Nanobody recognition of a NifU C-terminal domain-containing protein

The target was the NIF system FeS cluster assembly NifU C-terminal domain-containing protein from the Patescibacteria group.

Target sequence: MDQYQLTLKEVTDMFESCGCNANVSTPSSSQVVLTIQGPVSICPSSIFEEHVERAKELMQVAYPNISFHVEVVETEL

Starting nanobody, numbered sequentially along its chain: QVQLVESGGGLVQAGGSLRLSCAASGFTFSSNMMWWYRQAPGKEREWVAAIYPDGSYTWYADSVKGRFTISRDNAKNTVYLQMNSLKPEDTAVYYCNVILFDPLGRPHQYWGQGTQVTVSA

Folding the sequences together gives this model.
Amino acid sequence: MDQYQLTLKEVTDMFESCGCNANVSTPSSSQVVLTIQGPVSICPSSIFEEHVERAKELMQVAYPNISFHVEVVETEL
Amino acid sequence: QVQLVESGGGLVQAGGSLRLSCAASGFTFSSNMMWWYRQAPGKEREWVAAIYPDGSYTWYADSVKGRFTISRDNAKNTVYLQMNSLKPEDTAVYYCNVILFDPLGRPHQYWGQGTQVTVSA
Repeated sequence: MDQYQLTLKEVTDMFESCGCNANVSTPSSSQVVLTIQGPVSICPSSIFEEHVERAKELMQVAYPNISFHVEVVETEL
Repeated sequence: QVQLVESGGGLVQAGGSLRLSCAASGFTFSSNMMWWYRQAPGKEREWVAAIYPDGSYTWYADSVKGRFTISRDNAKNTVYLQMNSLKPEDTAVYYCNVILFDPLGRPHQYWGQGTQVTVSA
């Protein structure tokens, strides 16, 4: 796995560990979007927001010139 | 089969301490966040604390912050809740919880049977 794939795995793993699916898309060469699907409402908002901040930090270190965005799609359990 | 078994509950006076344990089996414990919830009579189950798979991060509800400490021992497949400075409002059944994905990628919550904590004035 190259550095990009290892970074994406670390980011997706942190959300999947709390019961959400995480998917990465690249709408352009300068943008990355992380889409979080799952029962976000059962995760306390402070935990979820901390995971979002950690994901942003990991992406910033690995890809400092790329705009990183998070989208949330809540689903029921 | 996923199994969660809580223990360590009991009757304690206000200001006292208890340590709860939750023994887990049937899933890869070290790869999953573990959660503590509680439910007082007539109330909805409420979140208390959570711990990251490797133990590197912990989270607490405001009502227990500074009094409760969650920890885990991945070699023993066990999560703990150390409860200090207990108050009568901490009286509840305490549950551990895990969220696991099925083969279709759907998340499911699994609960233990709970352990009763009763704090007398």

All structures and binding outcomes described here were computed predictions, not measurements.

1. Changing the nanobody's tyrosine 52 to phenylalanine in CDR2 and isoleucine 99 to phenylalanine in CDR3 was predicted to impair binding. Tyr52 had only grazed target Met14 and Ser17, while Ile99 had packed against target Gly19 and Ile42. The candidate could not be placed reliably on the target, so the fault could not be traced to either edit. The starting sequence remained the working design.

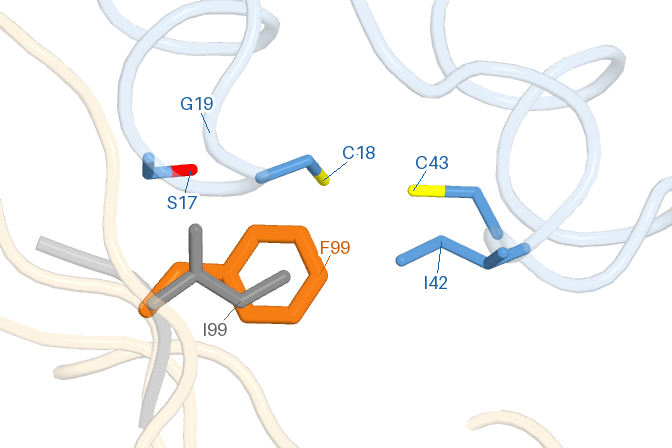
Isoleucine 99 to phenylalanine, with the old side chain in gray, the new one in orange and target residues including Gly19 and Ile42 in blue. In every panel, a dashed line is a polar contact in that particular model; only those that persist from model to model count as bonds in the text.

2. Tryptophan 35 to tyrosine in CDR1, with phenylalanine 101 to aspartate in CDR3, was disfavored by the calculation. Trp35 had rested on target Cys18, Pro44 and Ile47, and Phe101 on target Glu16, Gly19 and Cys20. No dependable pose emerged, and both edits were dropped. A smaller ring at 35 or a negative charge near Glu16 could each have been responsible.

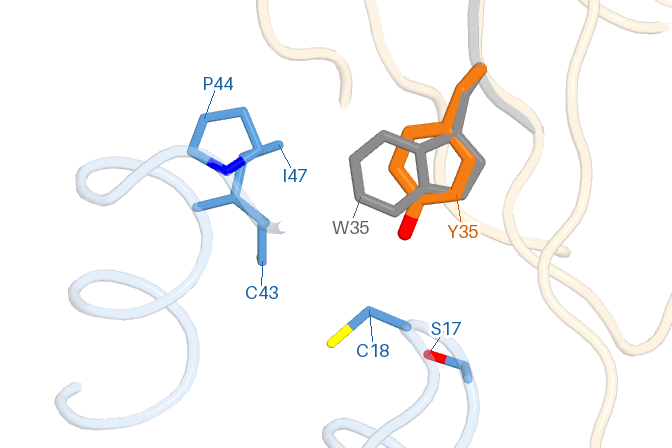
Tryptophan 35 to tyrosine, laid onto the earlier pose beside target Cys18, Pro44 and Ile47.

3. Predicted affinity decreased with proline 53 to leucine in CDR2 and proline 107 to lysine in CDR3. Pro53 had made no lasting contact, whereas Pro107 had lain against target Pro39. The binding mode became uncertain, and the candidate was set aside. Proline restricts the backbone, so either edit may have loosened its loop.

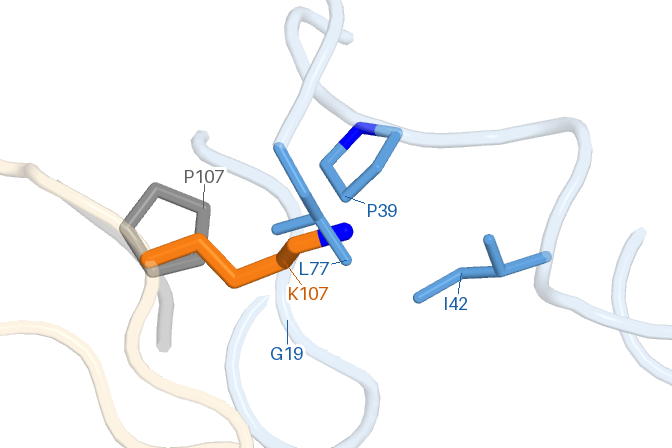
Proline 107 to lysine, laid onto the earlier pose near target Pro39 and Leu77.

4. Phenylalanine 101 to histidine and glycine 105 to arginine, both in CDR3, were predicted to improve binding. His101 kept the contacts with target Glu16 and Gly19 and traded Cys20 for a hydrogen bond to target Asn21. Arg105 lost the backbone bond that glycine had made to Asn21 and found no steady partner. Elsewhere, nanobody Met33 and Arg106 gained hydrogen bonds to the backbone of target Ser17 and Leu77, respectively. Neither edit could be credited alone, and the pair entered the working design.

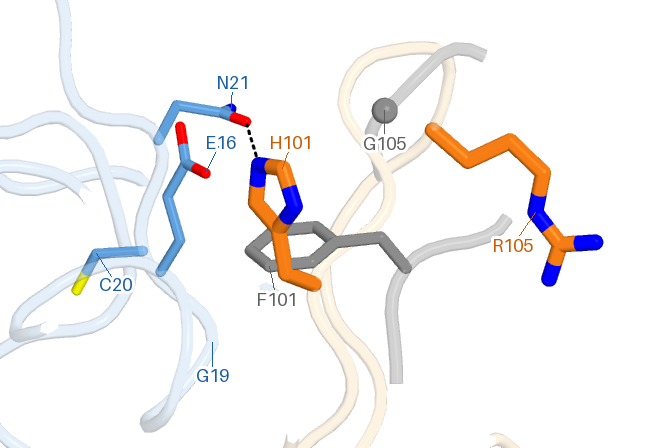
Phenylalanine 101 to histidine and glycine 105 to arginine, with target Glu16, Gly19, Cys20 and Asn21.

5. Arginine 106 to phenylalanine in CDR3 left predicted affinity essentially unchanged. Arg106 had lain along target Glu76 and Leu77, hydrogen bonding to the latter's backbone, whereas phenylalanine merely brushed Glu76. These contacts at the end of the target chain apparently contributed little. Arginine was retained.

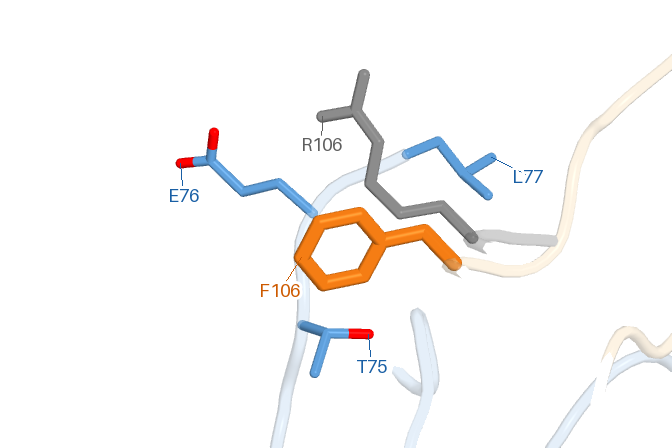
Arginine 106 to phenylalanine, beside target Glu76 and Leu77.

6. Serine 31 to alanine in CDR1, together with isoleucine 99 to phenylalanine, made no appreciable difference to predicted binding. Either residue at 31 only skimmed target Ser17. Ile99 had touched target Cys18, Gly19 and Ile42, but the ring kept only Ile42, and nanobody Trp35 lost target Cys43. The thinner packing did not show in the outcome, and neither edit was adopted.

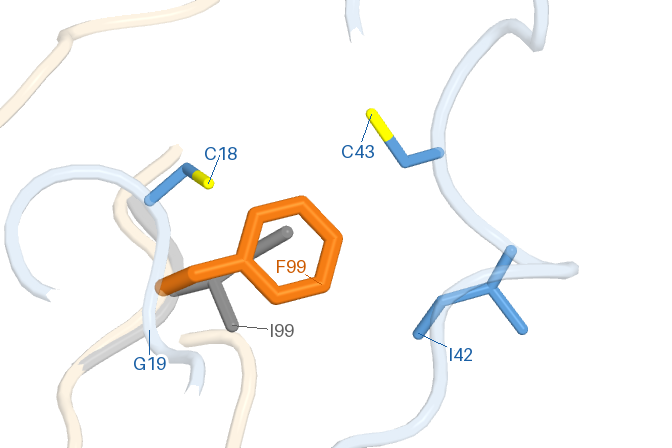
Isoleucine 99 to phenylalanine, among target Cys18, Gly19, Ile42 and Cys43.

7. With histidine 101 to leucine, predicted affinity increased greatly. Leucine gave up the hydrogen bond to target Asn21 and packed against target Glu16, Gly19 and Cys20. Nanobody Arg105 now formed a salt bridge with Glu16 and a backbone hydrogen bond to Asn21, while Arg106 released target Leu77. A compact nonpolar side chain probably fitted this surface better and left the polar partners to Arg105. This candidate became the working design.

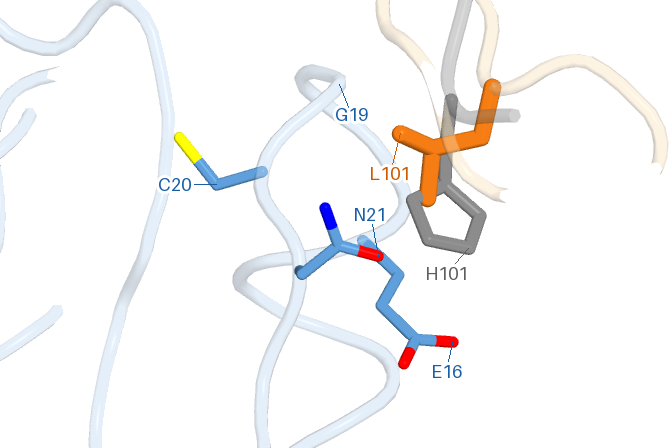
Histidine 101 to leucine, with target Glu16, Gly19, Cys20 and Asn21.

8. The candidate carrying methionine 33 to threonine and tryptophan 35 to asparagine, both in CDR1, was less likely to bind, by the model. Thr33 kept the backbone bond to target Ser17 and added another hydrogen bond to it, but lost target His51. Asn35 held none of the tryptophan's contacts with target Cys43, Pro44 and Ile47. Uncovering that hydrophobic patch was the likelier cost, although the edits were not separated. Both were discarded.

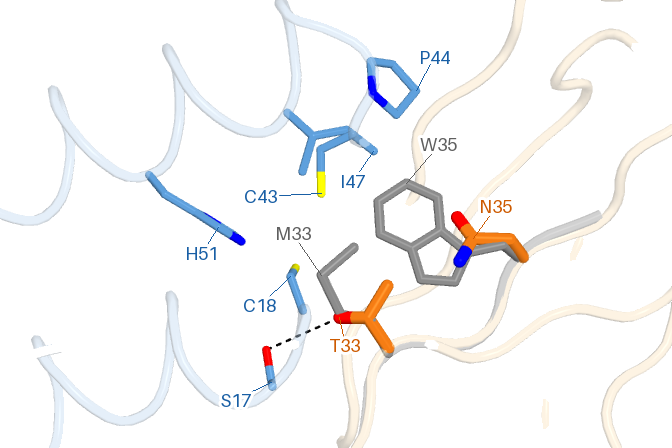
Methionine 33 to threonine and tryptophan 35 to asparagine, with target Ser17, Cys43, Pro44, Ile47 and His51.

9. Tyrosine 57 to isoleucine in CDR2 and arginine 105 to leucine were together predicted to impair binding. Tyr57 had leaned on target Arg54, while isoleucine made no persistent contact. Leu105 touched target Asn21 but lost the hydrogen bonds to it and the salt bridge to target Glu16. Nonpolar bulk seemed a poor substitute for those interactions, though the loss at 57 may also have mattered. The working design stood.

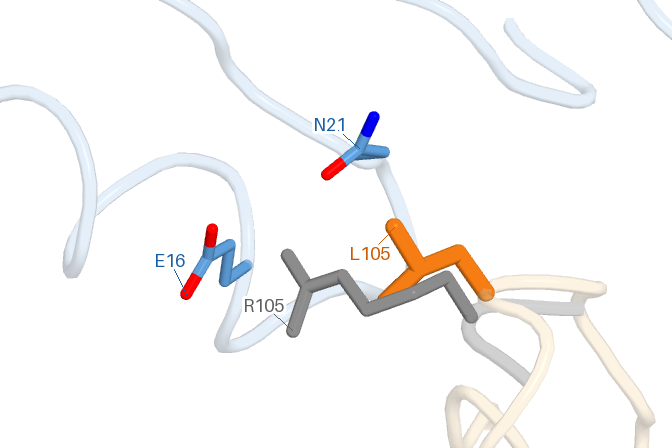
Arginine 105 to leucine, facing target Glu16 and Asn21.

10. The calculation disfavored aspartate 54 to asparagine in CDR2 combined with leucine 101 to methionine. Nanobody position 54 had no stable contact before or after. Of the leucine's target partners, Glu16, Gly19 and Cys20, methionine kept only Gly19, and nanobody Met33, Trp35 and Ile99 each lost a contact. The flexible, unbranched side chain may have seated the loop less well. Neither edit was kept.

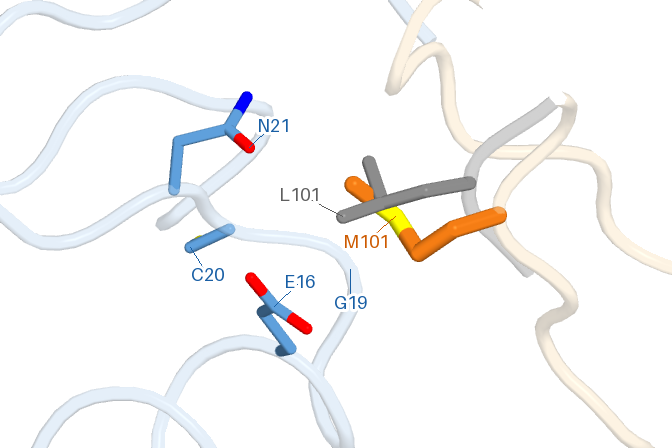
Leucine 101 to methionine, near target Glu16, Gly19 and Cys20.

11. Asparagine 32 to tyrosine in CDR1, with tyrosine 57 to arginine, was favored by the calculation. Asn32 had hardly reached target Glu16 and Ser17, whereas the larger tyrosine packed against Ser17. Arg57 replaced a contact with target Arg54 by a salt bridge to target Glu50. Added surface and charge pairing could both have helped, despite nanobody Met33 losing target His51 and Leu101 losing target Cys20. Both edits joined the working design.

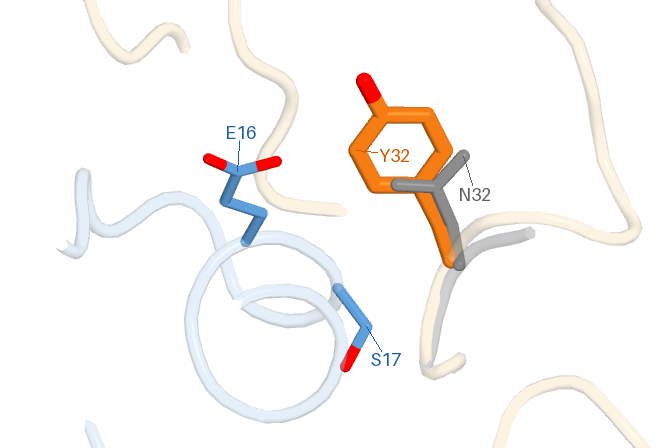
Asparagine 32 to tyrosine, beside target Glu16 and Ser17.

12. Tyrosine 32 to arginine and proline 107 to glycine caused a large decrease in predicted affinity. Arg32 only grazed target Glu16 and Ser17, and Gly107 scarcely met target Pro39 and Leu77, against which proline had packed. Nanobody Arg105 also lost its backbone bond to target Asn21. Removing two packing rings, perhaps while making CDR3 more flexible, plausibly explained the decline. The candidate was rejected.

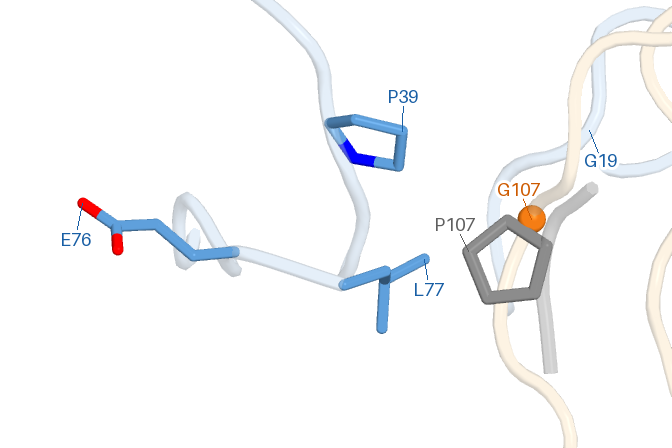
Proline 107 to glycine, near target Gly19, Pro39 and Leu77.

13. Leucine 101 to lysine, paired with arginine 105 to glycine, was predicted to impair binding severely. Lys101 formed a salt bridge with target Glu16 and a hydrogen bond to target Asn21, in place of the leucine's packing on those residues and Gly19. Gly105 lost the arginine's salt bridge and hydrogen bonds. Moving the charge to 101 apparently could not replace two complementary side chains, and both edits were dropped.

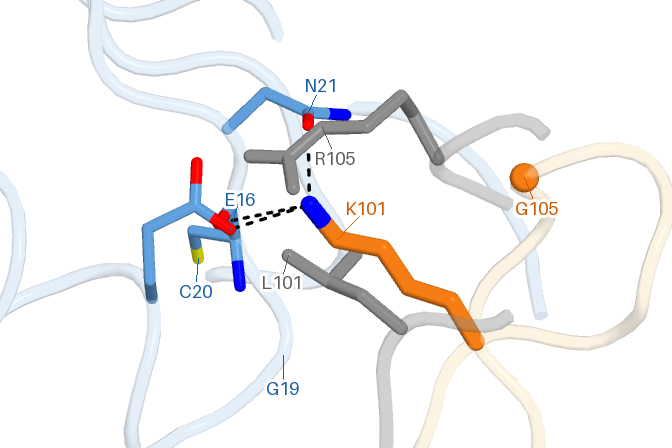
Leucine 101 to lysine and arginine 105 to glycine, with target Glu16, Gly19 and Asn21.

14. Serine 31 to threonine with arginine 105 to threonine gave a candidate less likely to bind, by the model. Position 31 stayed in marginal contact with target Ser17. Thr105 touched target Asn21 without hydrogen bonding to it and no longer paired with target Glu16, while nanobody Tyr37 lost its bond to the backbone of target Ile42. This again suggested a need for a long, positive side chain at 105. The working design was unchanged.

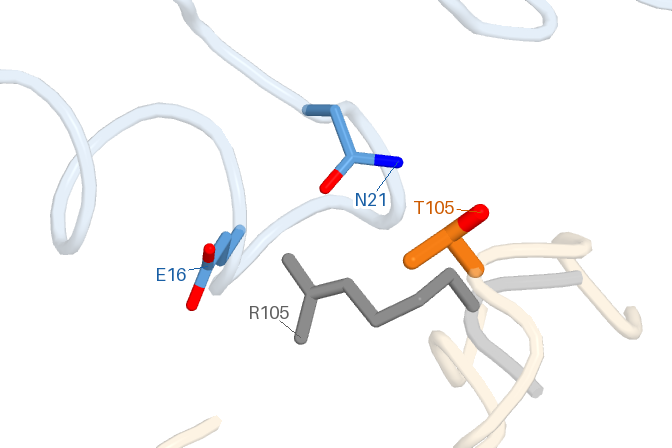
Arginine 105 to threonine, facing target Glu16 and Asn21.

15. Made alone, isoleucine 99 to phenylalanine decreased predicted affinity. The ring kept target Cys18 and Ile42 but lost Gly19, and nanobody Leu101 shifted from target Asn21 to Cys20. The branched isoleucine probably matched this site better, although candidate 6 had tolerated phenylalanine in another background. Isoleucine stayed.

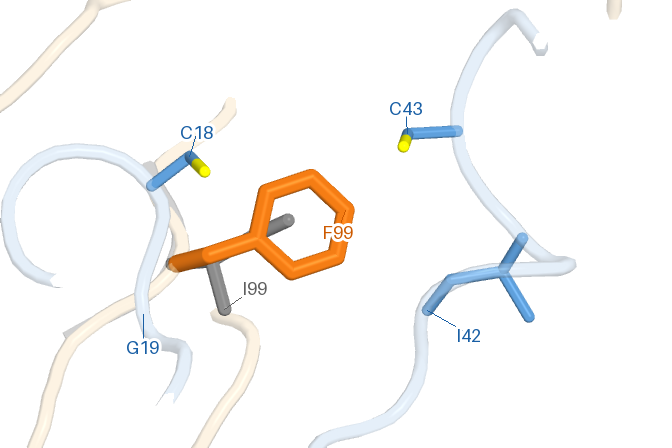
Isoleucine 99 to phenylalanine, with target Cys18, Gly19 and Ile42.

16. Leucine 101 to lysine, on its own, was disfavored by the calculation. Lysine still lay against target Glu16 and Gly19 and gained a salt bridge to Glu16, but lost target Asn21. With nanobody Arg105 already pairing with that glutamate, a second charge may not have repaid the cost of shedding its water. Leucine was retained.

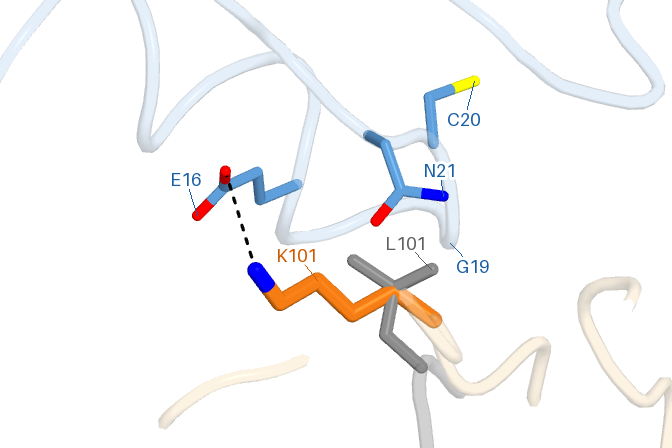
Leucine 101 to lysine, beside target Glu16, Gly19 and Asn21.

17. Tryptophan 35 to leucine and leucine 101 to glutamate made binding far less likely, by the model. Trp35 had covered target Cys43, Pro44 and Ile47, and Leu101 had met target Glu16, Gly19 and Asn21. No credible pose remained, and the candidate was discarded. As in candidate 2, a smaller residue at 35 came with an acid near Glu16, so their effects could not be distinguished.

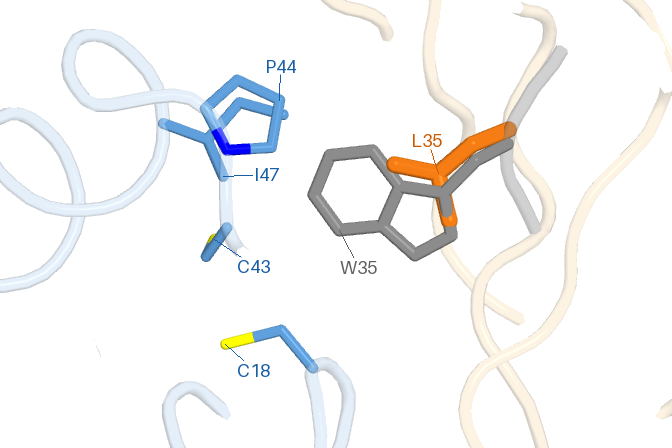
Tryptophan 35 to leucine, near target Cys43, Pro44 and Ile47.

The best design overall was candidate 11, which carried Tyr32, Arg57, Leu101 and Arg105. It had a confidently modelled interface and was predicted to bind far better than the starting nanobody.

Final sequence: QVQLVESGGGLVQAGGSLRLSCAASGFTFSSYMMWWYRQAPGKEREWVAAIYPDGSRTWYADSVKGRFTISRDNAKNTVYLQMNSLKPEDTAVYYCNVILLDPLRRPHQYWGQGTQVTVSA

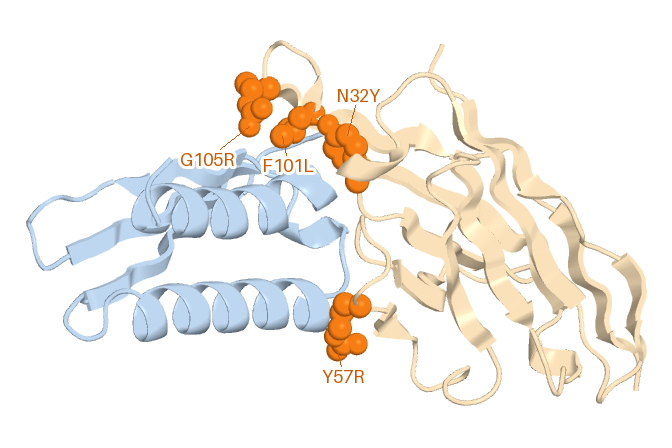
The final complex, with the target in pale blue, the nanobody in pale orange and the side chains that differ from the start as orange spheres.

The predictions favored a nonpolar core flanked by positive charges. Nanobody Trp35, Trp47 and Trp59 together covered target Cys43, Pro44, Ile47 and His51, although only Trp35 was varied. The target surface around Gly19 suited branched aliphatic residues, isoleucine at 99 and leucine at 101, the latter giving the clearest gain from a single edit. Nanobody Tyr32 and Met33 rested on target Ser17, and Pro107 on target Pro39 and Leu77. Arginines at 105 and 57 paired with target Glu16 and Glu50, respectively, while nanobody Arg106 appeared dispensable.

The calculations argued against lysine or histidine in place of Leu101 and against phenylalanine at 99. On the evidence of paired edits, they also discouraged acids or methionine at 101, smaller residues at 35, uncharged replacements for Arg105 and removal of Pro107. New polar contacts were not enough to raise predicted affinity when close packing was given up to make them.